The target was a bacterial glycine--tRNA ligase.

Target sequence: MTVAVLPLVKKDGIAEVAKELELSLREEFTTFFDLSGAIGRRYRRMDEIGTPYCITVDYQSLDDRTVTLRYRDSMEQVRIGMDEIVSAIKEANKNYKRVEK

Starting nanobody, numbered sequentially along the chain: DVQLVESGGGLVQAGGSLRLSCAASGFTYDDYAEYWGRQAPGKGREWVSGISASSGITAYASSVKGRFTISRDNAKNTLYLQMNNLKPEDTALYYCVKQGPLTADDESDEPPPTYWGQGTQVTVSS

Computed backbone of the complex, before any changes:
């Protein structure tokens, strides 16, 4: 499964935190890192190519180590701790495969 | 004015239960993602639990999974955290956060609106 990691902006350490996170997630998932354009355009691009999960890193991530996890299929978002990203995506993947059958 | 007010904290014996509330005023927020965080004395902030706008997705830190339950009542503009089987290490200031969604229509670089509560103290005695 592919996970996109999207820094909200390129400045103030946010892109660097997002890149570090993307590299750590690469141990479990195929990852995509995208800095191009406004966040909504990036979500549309990921939706169009079928990327099922987007992680957005923003200024709040620097304060409390949380990120936004967006689910393509439902368009739902949840704010979760960085340490819970892998387990959350693995859980969603199990439910997705069961539903598709 | 948007205002978030936590309540339900207090002193409780280990093994006890508390139910925290976070009441919002000043807007309807049925499309916001919400979460609880906590901060123990001398420690950094720790994410505890999050819930999606529809309540269809919930997530918990491993340290609280199975003991805490997050829920929301959009009609009352209120977020809840049911805390069972409390332990001394759960002692902290608990705060709620409400964050506006980022959508595929968002054409700006601006962060989403984010609102913080002041927190309610939970103290668990051994």
């Amino acid at each position: 499964m592919t996970v996109a990691v999207l820094p909200l902006v390129k400045k103030d350490g946010i892109a660097e935190v997002a890149k570090e996170l993307e590299l750590s997630l690469r141990e479990e998932f195929t990852t995509f890192f995208d800095l191009s354009g406004a966040i909504g355009r990036r979500y549309r691009r990921m939706d169009e190519i079928g990327t099922p999960y987007c992680i957005t890193v923003d200024y709040q991530s620097l304060d409390d180590r949380t990120v936004t996890l967006r689910y393509r299929d439902s368009m739902e978002q949840v704010r979760i701790g960085m340490d819970e990203i892998v387990s959350a995506i693995k859980e969603a993947n199990k439910n997705y495969k069961r539903v598709e059958k | 004015d948007v205002q978030l007010v936590e309540s339900g904290g207090g002193l409780v014996q280990a093994g006890g239960s508390l139910r925290l509330s976070c009441a919002a005023s000043g807007f309807t927020y049925d499309d916001y993602a919400e979460y609880w965080g906590r901060q123990a004395p001398g420690k950094g902030r720790e994410w505890v639990s999050g819930i999606s706008a529809s309540s269809g997705i919930t997530a918990y830190a491993s340290s609280v999974k199975g003991r805490f339950t997050i829920s929301r009542d959009n009609a009352k503009n209120t977020l809840y955290l049911q805390m069972n089987n409390l332990k001394p290490e759960d002692t902290a200031l608990y705060y709620c956060v409400k964050q506006g969604p980022l959508t595929a229509d968002d054409e700006s670089d601006e962060p989403p609106p984010t609102y913080w509560g002041q927190g309610t103290q939970v103290t668990v005695s051994s």

All structures and effects on binding described here were predicted computationally, and none was measured.

Round 1 made I57W in CDR2 and E107W in CDR3, and the predictions had the target held about equally tightly. The binder's Ile57 had rested on target Tyr71, Glu76 and Val78, and tryptophan extended that footprint to Tyr53, Leu69 and Ala92. Trp107, however, gave up the glutamate's salt bridge to target Arg44 and found no stable partner. Gain and loss may have cancelled, and the starting sequence remained the working design.

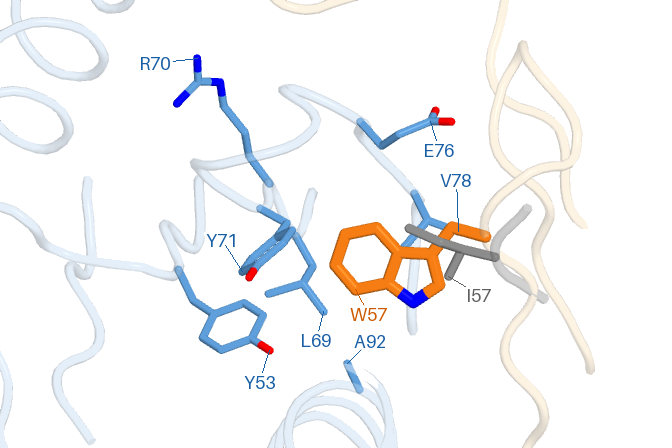
I57W beside target Tyr53, Leu69, Tyr71, Glu76, Val78 and Ala92, with the old side chain gray, the new one orange and target residues blue. Each close-up shows one of several predicted models, with close polar atoms joined by dashes; the text goes by what most predictions agree on, which may be fewer bonds.

In round 2, S52A with S54R weakened the modelled interaction. Both CDR2 serines had hydrogen-bonded to target Glu76, a natural partner for hydroxyls. Alanine could not do so, and Arg54 bonded only through its backbone, forming no salt bridge. The binder's Ser55 picked up Glu76, but its Ile57 slipped off Glu76 and Val78. Neither substitution was kept.

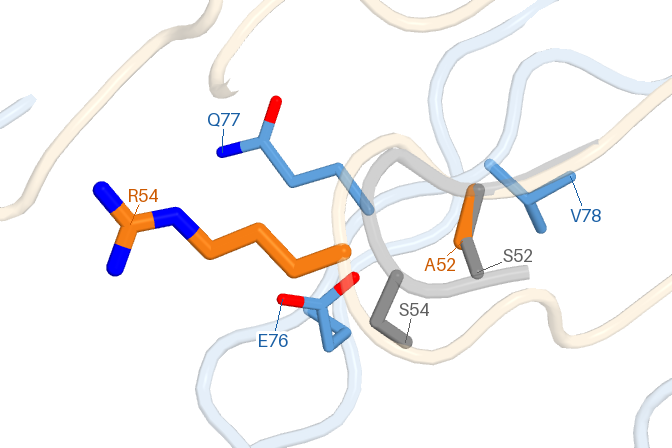
S52A and S54R near target Glu76, Gln77 and Val78.

Round 3's variant, P101V with A104E in CDR3, was predicted to bind better. Val101 settled against target Gln77, which proline had only grazed. Glu104 kept the backbone hydrogen bond to target Arg44 and added a salt bridge to Arg70. That charge pairing plausibly helped offset two packing contacts lost elsewhere in the loop, though its share could not be separated from the valine's. This became the working design.

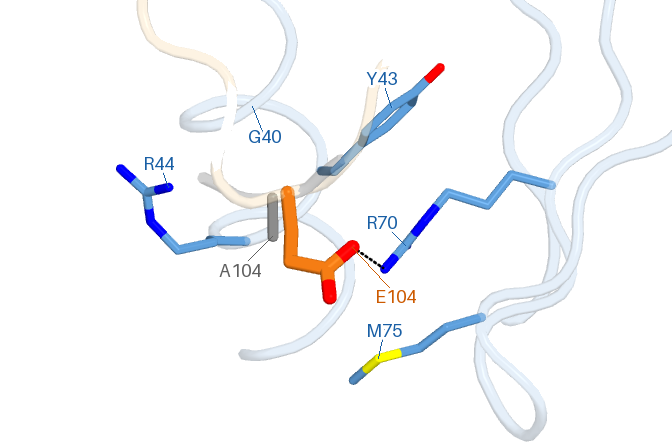
A104E among target Tyr43, Arg44, Arg70 and Met75.

Next to that design, round 4's G50K and T114I variant was computed to bind far worse. No reliable binding arrangement emerged, so there were no new contacts to interpret. Gly50 in CDR2 had lain close to target Val78 and Arg79, where a long cationic side chain might be crowded or repelled, while Thr114 in CDR3 had only brushed target Gln60. Both substitutions were dropped.

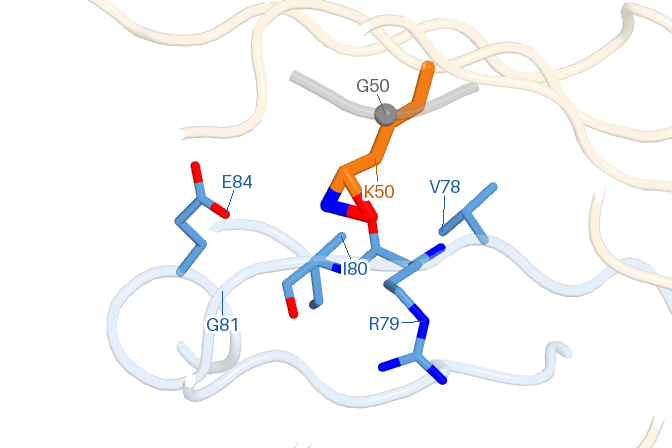
G50K with target Val78, Arg79, Ile80 and Glu84.

After S52G and P111T in round 5, the binder was expected to bind much as before. Gly52 lost the hydrogen bond to target Glu76, but the binder's Ser55 supplied one, suggesting that neighbouring hydroxyls could stand in for each other. In CDR3, Thr111 lay against target Tyr59 as proline had. The working design stood.

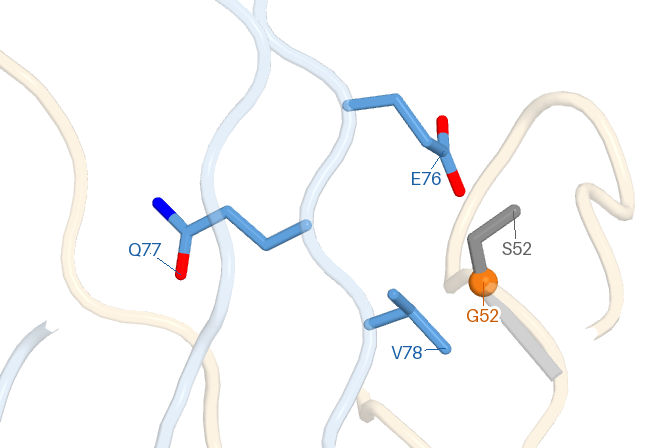
S52G beside target Glu76, Gln77 and Val78.

With round 6's S52I and E107D, the predicted hold on the target was much weaker. Ile52 traded the serine's hydrogen bond for packing against target Tyr71, Glu76, Gln77 and Val78, and the binder's Ile57 lost all three of its contacts there, as though displaced. The shorter Asp107 still paired with target Arg44 but not with Arg41, which glutamate had also reached in the working design. The pair was set aside.

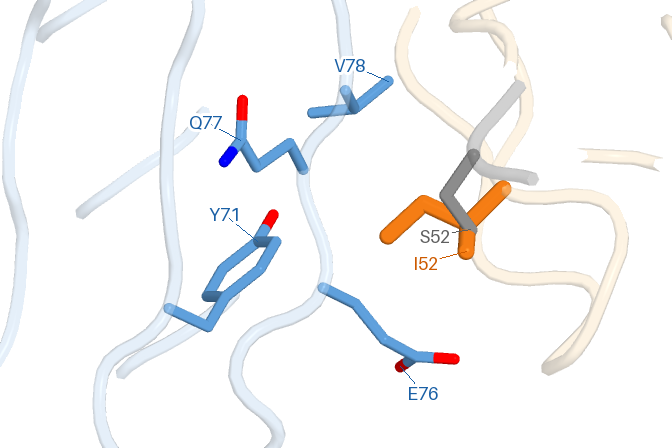
S52I against target Tyr71, Glu76, Gln77 and Val78.

In round 7, combining S52A with L102S weakened the computed interaction. Ser55 again replaced Ser52 as a partner for target Glu76. In CDR3, Ser102 kept the backbone hydrogen bond to target Gln77 but lost leucine's hydrophobic contact with Ile39. Since removing the Ser52 hydroxyl had been tolerated in round 5, the leucine seemed the likelier loss, although alanine was never tested alone. Neither was retained.

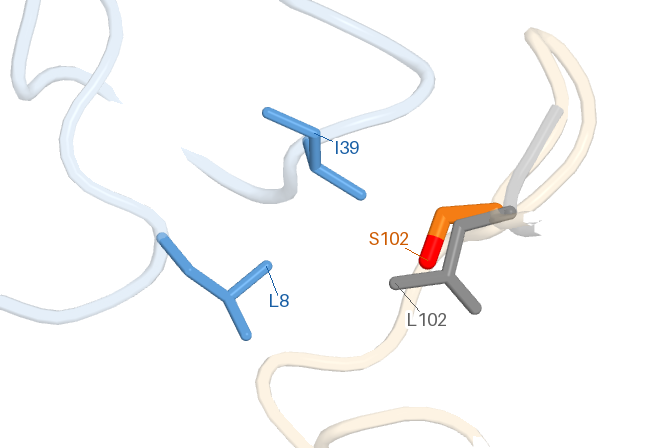
L102S near target Leu8 and Ile39.

The round 8 variant, carrying G56K, I57Y and D109K, was predicted to bind about as well as the working design. Tyr57 stayed on target Tyr71 and Glu76 and exchanged Val78 for a hydrogen bond to Ser74. Neither lysine engaged: Lys56 in CDR2 merely skimmed target Glu76, and Lys109 in CDR3 remained as loosely placed by Leu8 and Val9 as the aspartate. A new salt bridge from framework Lys65 to target Glu84 brought no evident net gain, and nothing was carried forward.

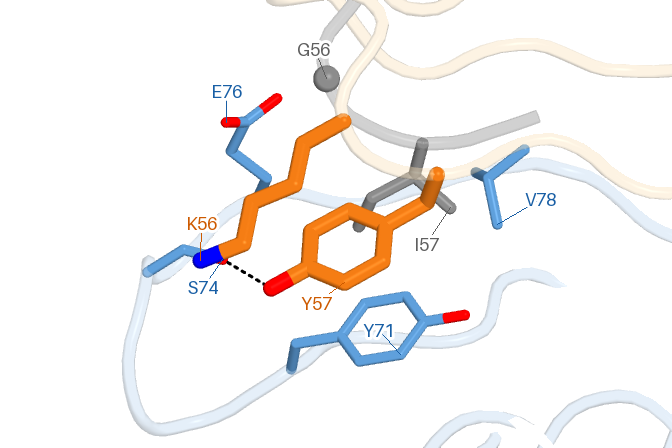
I57Y and G56K with target Tyr71, Ser74, Glu76 and Val78.

Compared with the working design, round 9's V101D and S108G variant bound worse in the model. Asp101 still lay against target Gln77, and Gly108, like the serine, hardly met Ala38 and Ile39, so the contacts did not explain the decline. Partly burying a charge or loosening CDR3 might have been responsible. Both were discarded.

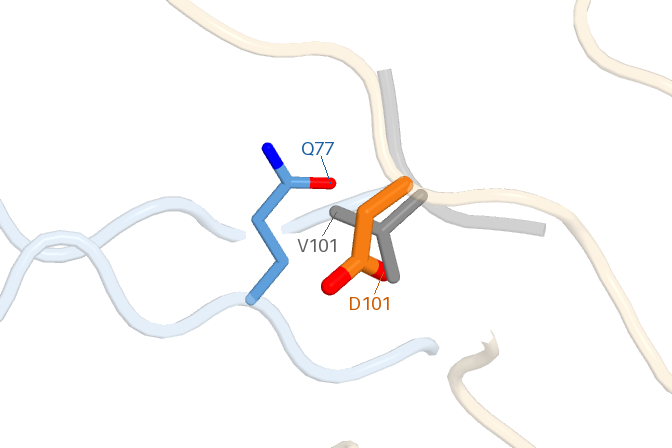
V101D next to target Gln77.

After L102V and D106S in round 10, the binder was expected to bind more loosely. Val102 preserved leucine's contacts and also touched target Leu8. Ser106, however, lost the main-chain hydrogen bond between the binder's Asp106 and target Gly40, and binder Glu107 lost its salt bridge to Arg44. CDR3 appeared less well seated on that helix, and the working design was unchanged.

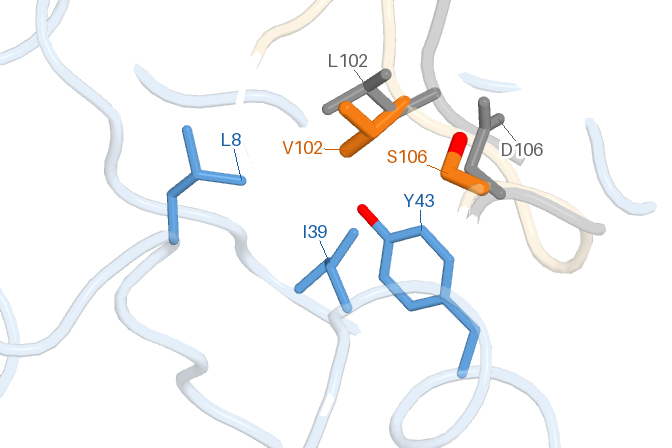
L102V and D106S near target Leu8, Ile39 and Tyr43.

With D109L and T114G in round 11, the target was predicted to be held about as tightly. Leu109 made a nonpolar contact with target Ala38, while Gly114 gave up only a marginal one with Gln60. Elsewhere, the binder's Tyr35 gained target Thr66 and its Gln99 let go of Arg79. These changes may have balanced out, and neither substitution was adopted.

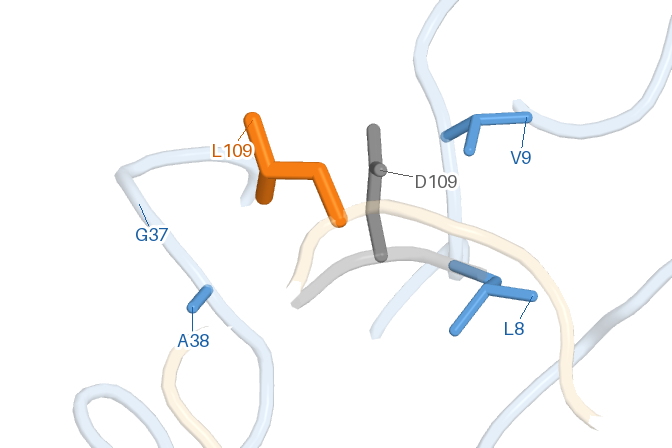
D109L beside target Leu8, Val9, Gly37 and Ala38.

In round 12, A33T in CDR1 together with G56K strengthened the modelled interaction. Thr33 lightly touched target Val78 and Arg79 as well as Gln77, which alanine had already brushed. Lys56 now lay against target Glu76, a complementary charge, though no salt bridge formed, and the binder's Ser52 packed less closely there. Such small shifts explained the gain only weakly, and G56K had been part of a neutral combination in round 8. Both entered the working design.

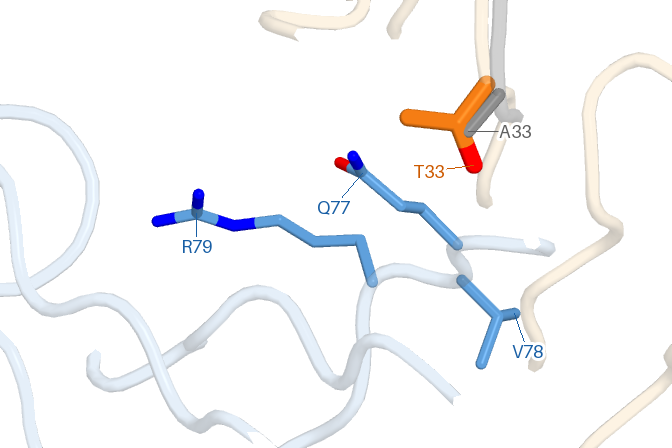
A33T alongside target Gln77, Val78 and Arg79.

Round 13's variant, with S54R, V101F and E104Y, was predicted to bind worse. Arg54 again exchanged the serine's hydrogen bond to target Glu76 for a backbone one, and Phe101 reached nothing beyond Gln77. Tyr104 kept its contacts with target Arg44 but forfeited the salt bridge to Arg70. That fitted a preference for an acid here, without isolating it, and all three were left behind.

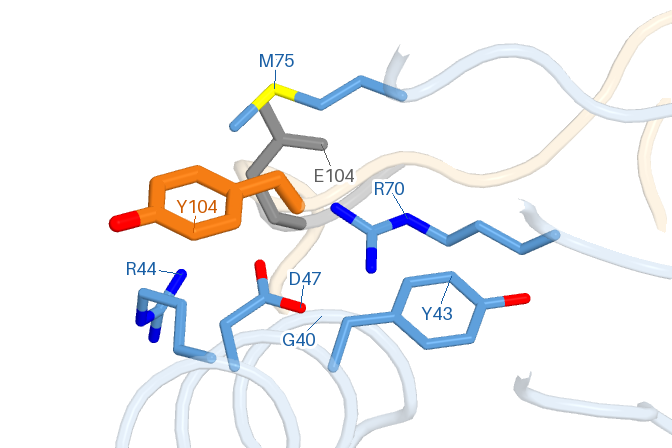
E104Y among target Tyr43, Arg44, Asp47 and Arg70.

Against the working design, round 14's D106T, D109N and P111F variant was computed to bind better. Thr106 kept the main-chain bond to target Gly40 and added packing on Ile39. Where Asp109 had been largely idle, asparagine hydrogen-bonded to target Arg42 and the backbone of Leu8, Gly37 and Ile39, and nestled against Leu8 and Ala38. An amide can donate hydrogen bonds as well as accept them, which probably suited this stretch of main chain. Phe111 spread across target Asp58, Tyr59 and Gln60, where proline had met only Tyr59. Any of the three could have contributed, and together they formed the new working design.

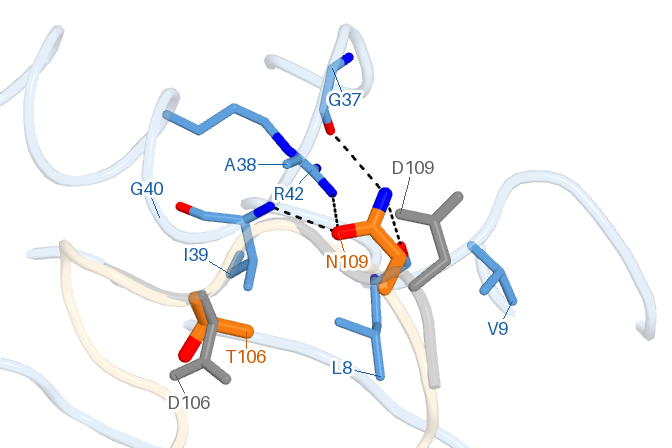
D109N and D106T with target Leu8, Gly37, Ala38, Ile39, Gly40 and Arg42.

After G50R, I51L and F111L in round 15, the binder was expected to bind far more loosely. Arg50 formed a salt bridge with target Glu84, but Leu51 lost isoleucine's faint contact with Val78, and Leu111 retained only Asp58. The binder's Tyr35 also lost its hydrogen bonds to target Gln60 and Asp64 and its packing on Thr66. As in round 4, a long side chain at position 50 may have disturbed the interface, but the other substitutions clouded that reading. None was kept.

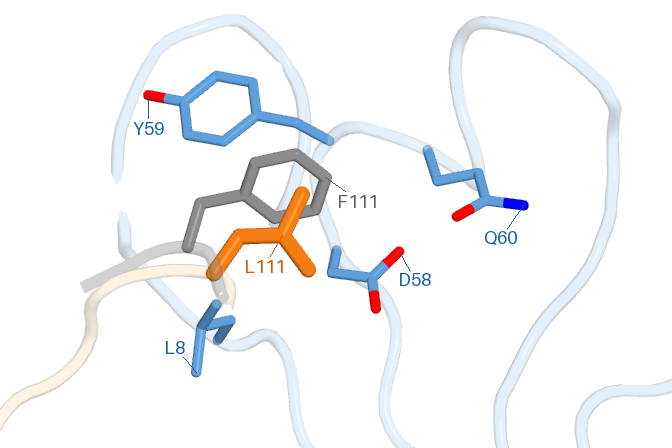
F111L near target Asp58, Tyr59 and Gln60.

With round 16's S54Y and S108Y, the predicted hold on the target was much weaker. Tyr54 lost the serine's hydrogen bond to target Glu76. Tyr108 gained packing on target Ala38, but the binder's Leu102 and Asn109 both came away from Leu8, although Phe111 now reached it. The rings probably fitted poorly where small hydroxyl side chains had sat, and both were dropped.

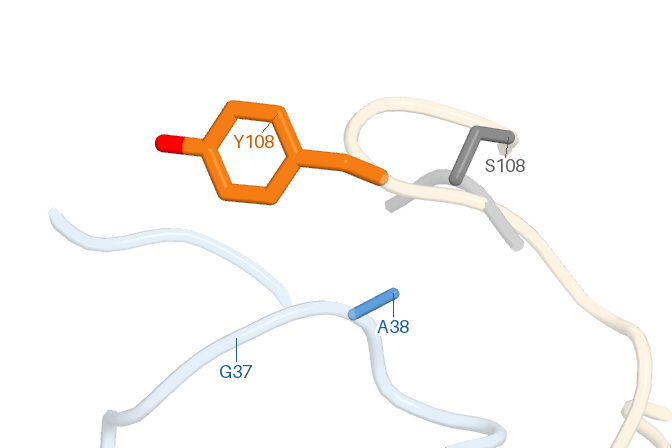
S108Y beside target Gly37 and Ala38.

The best design overall was the one from round 14, carrying A33T, G56K, P101V, A104E, D106T, D109N and P111F. It was predicted to bind far better than the starting nanobody, with a confidently modelled interface.

Final sequence: DVQLVESGGGLVQAGGSLRLSCAASGFTYDDYTEYWGRQAPGKGREWVSGISASSKITAYASSVKGRFTISRDNAKNTLYLQMNNLKPEDTALYYCVKQGVLTEDTESNEFPPTYWGQGTQVTVSS

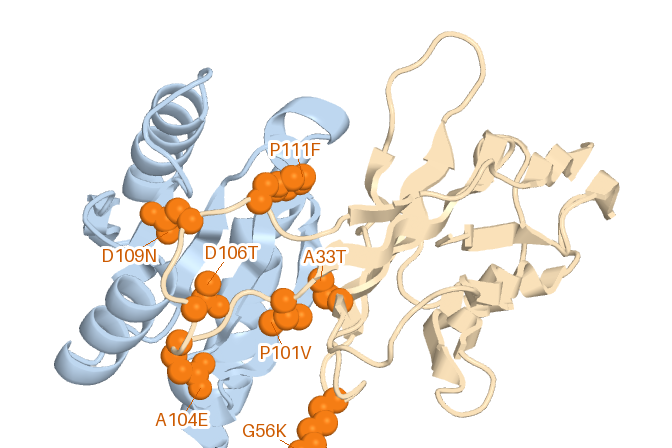
The whole final complex, with the target pale blue, the binder pale orange and side chains differing from the start as orange spheres.

Taken together, the predictions favored a CDR3 with a hydrophobic Leu102 against target Leu8 and Ile39, an acidic Glu104 facing Arg70, and Thr106 backbone-bonded to Gly40. They also favored an amide at binder position 109 for the target main chain around Gly37, and an aromatic at 111 across Asp58 to Gln60. In CDR2, they favored small residues at 52 and 54, with hydroxyls available to target Glu76, and a hydrophobic or aromatic residue at 57 on Tyr71. The binder's Tyr35, bonded to target Gln60 and Asp64, and framework Trp47, lying on Thr66, Ile80, Gly81 and Glu84, completed the core, though neither was varied.

Because substitutions always came in groups, the things to avoid remained inferences: long basic residues at binder position 50, bulk at 52, 54 or 108, shortening Leu102, and an acid at 101. New contacts generally brought no predicted benefit when established ones were lost alongside them.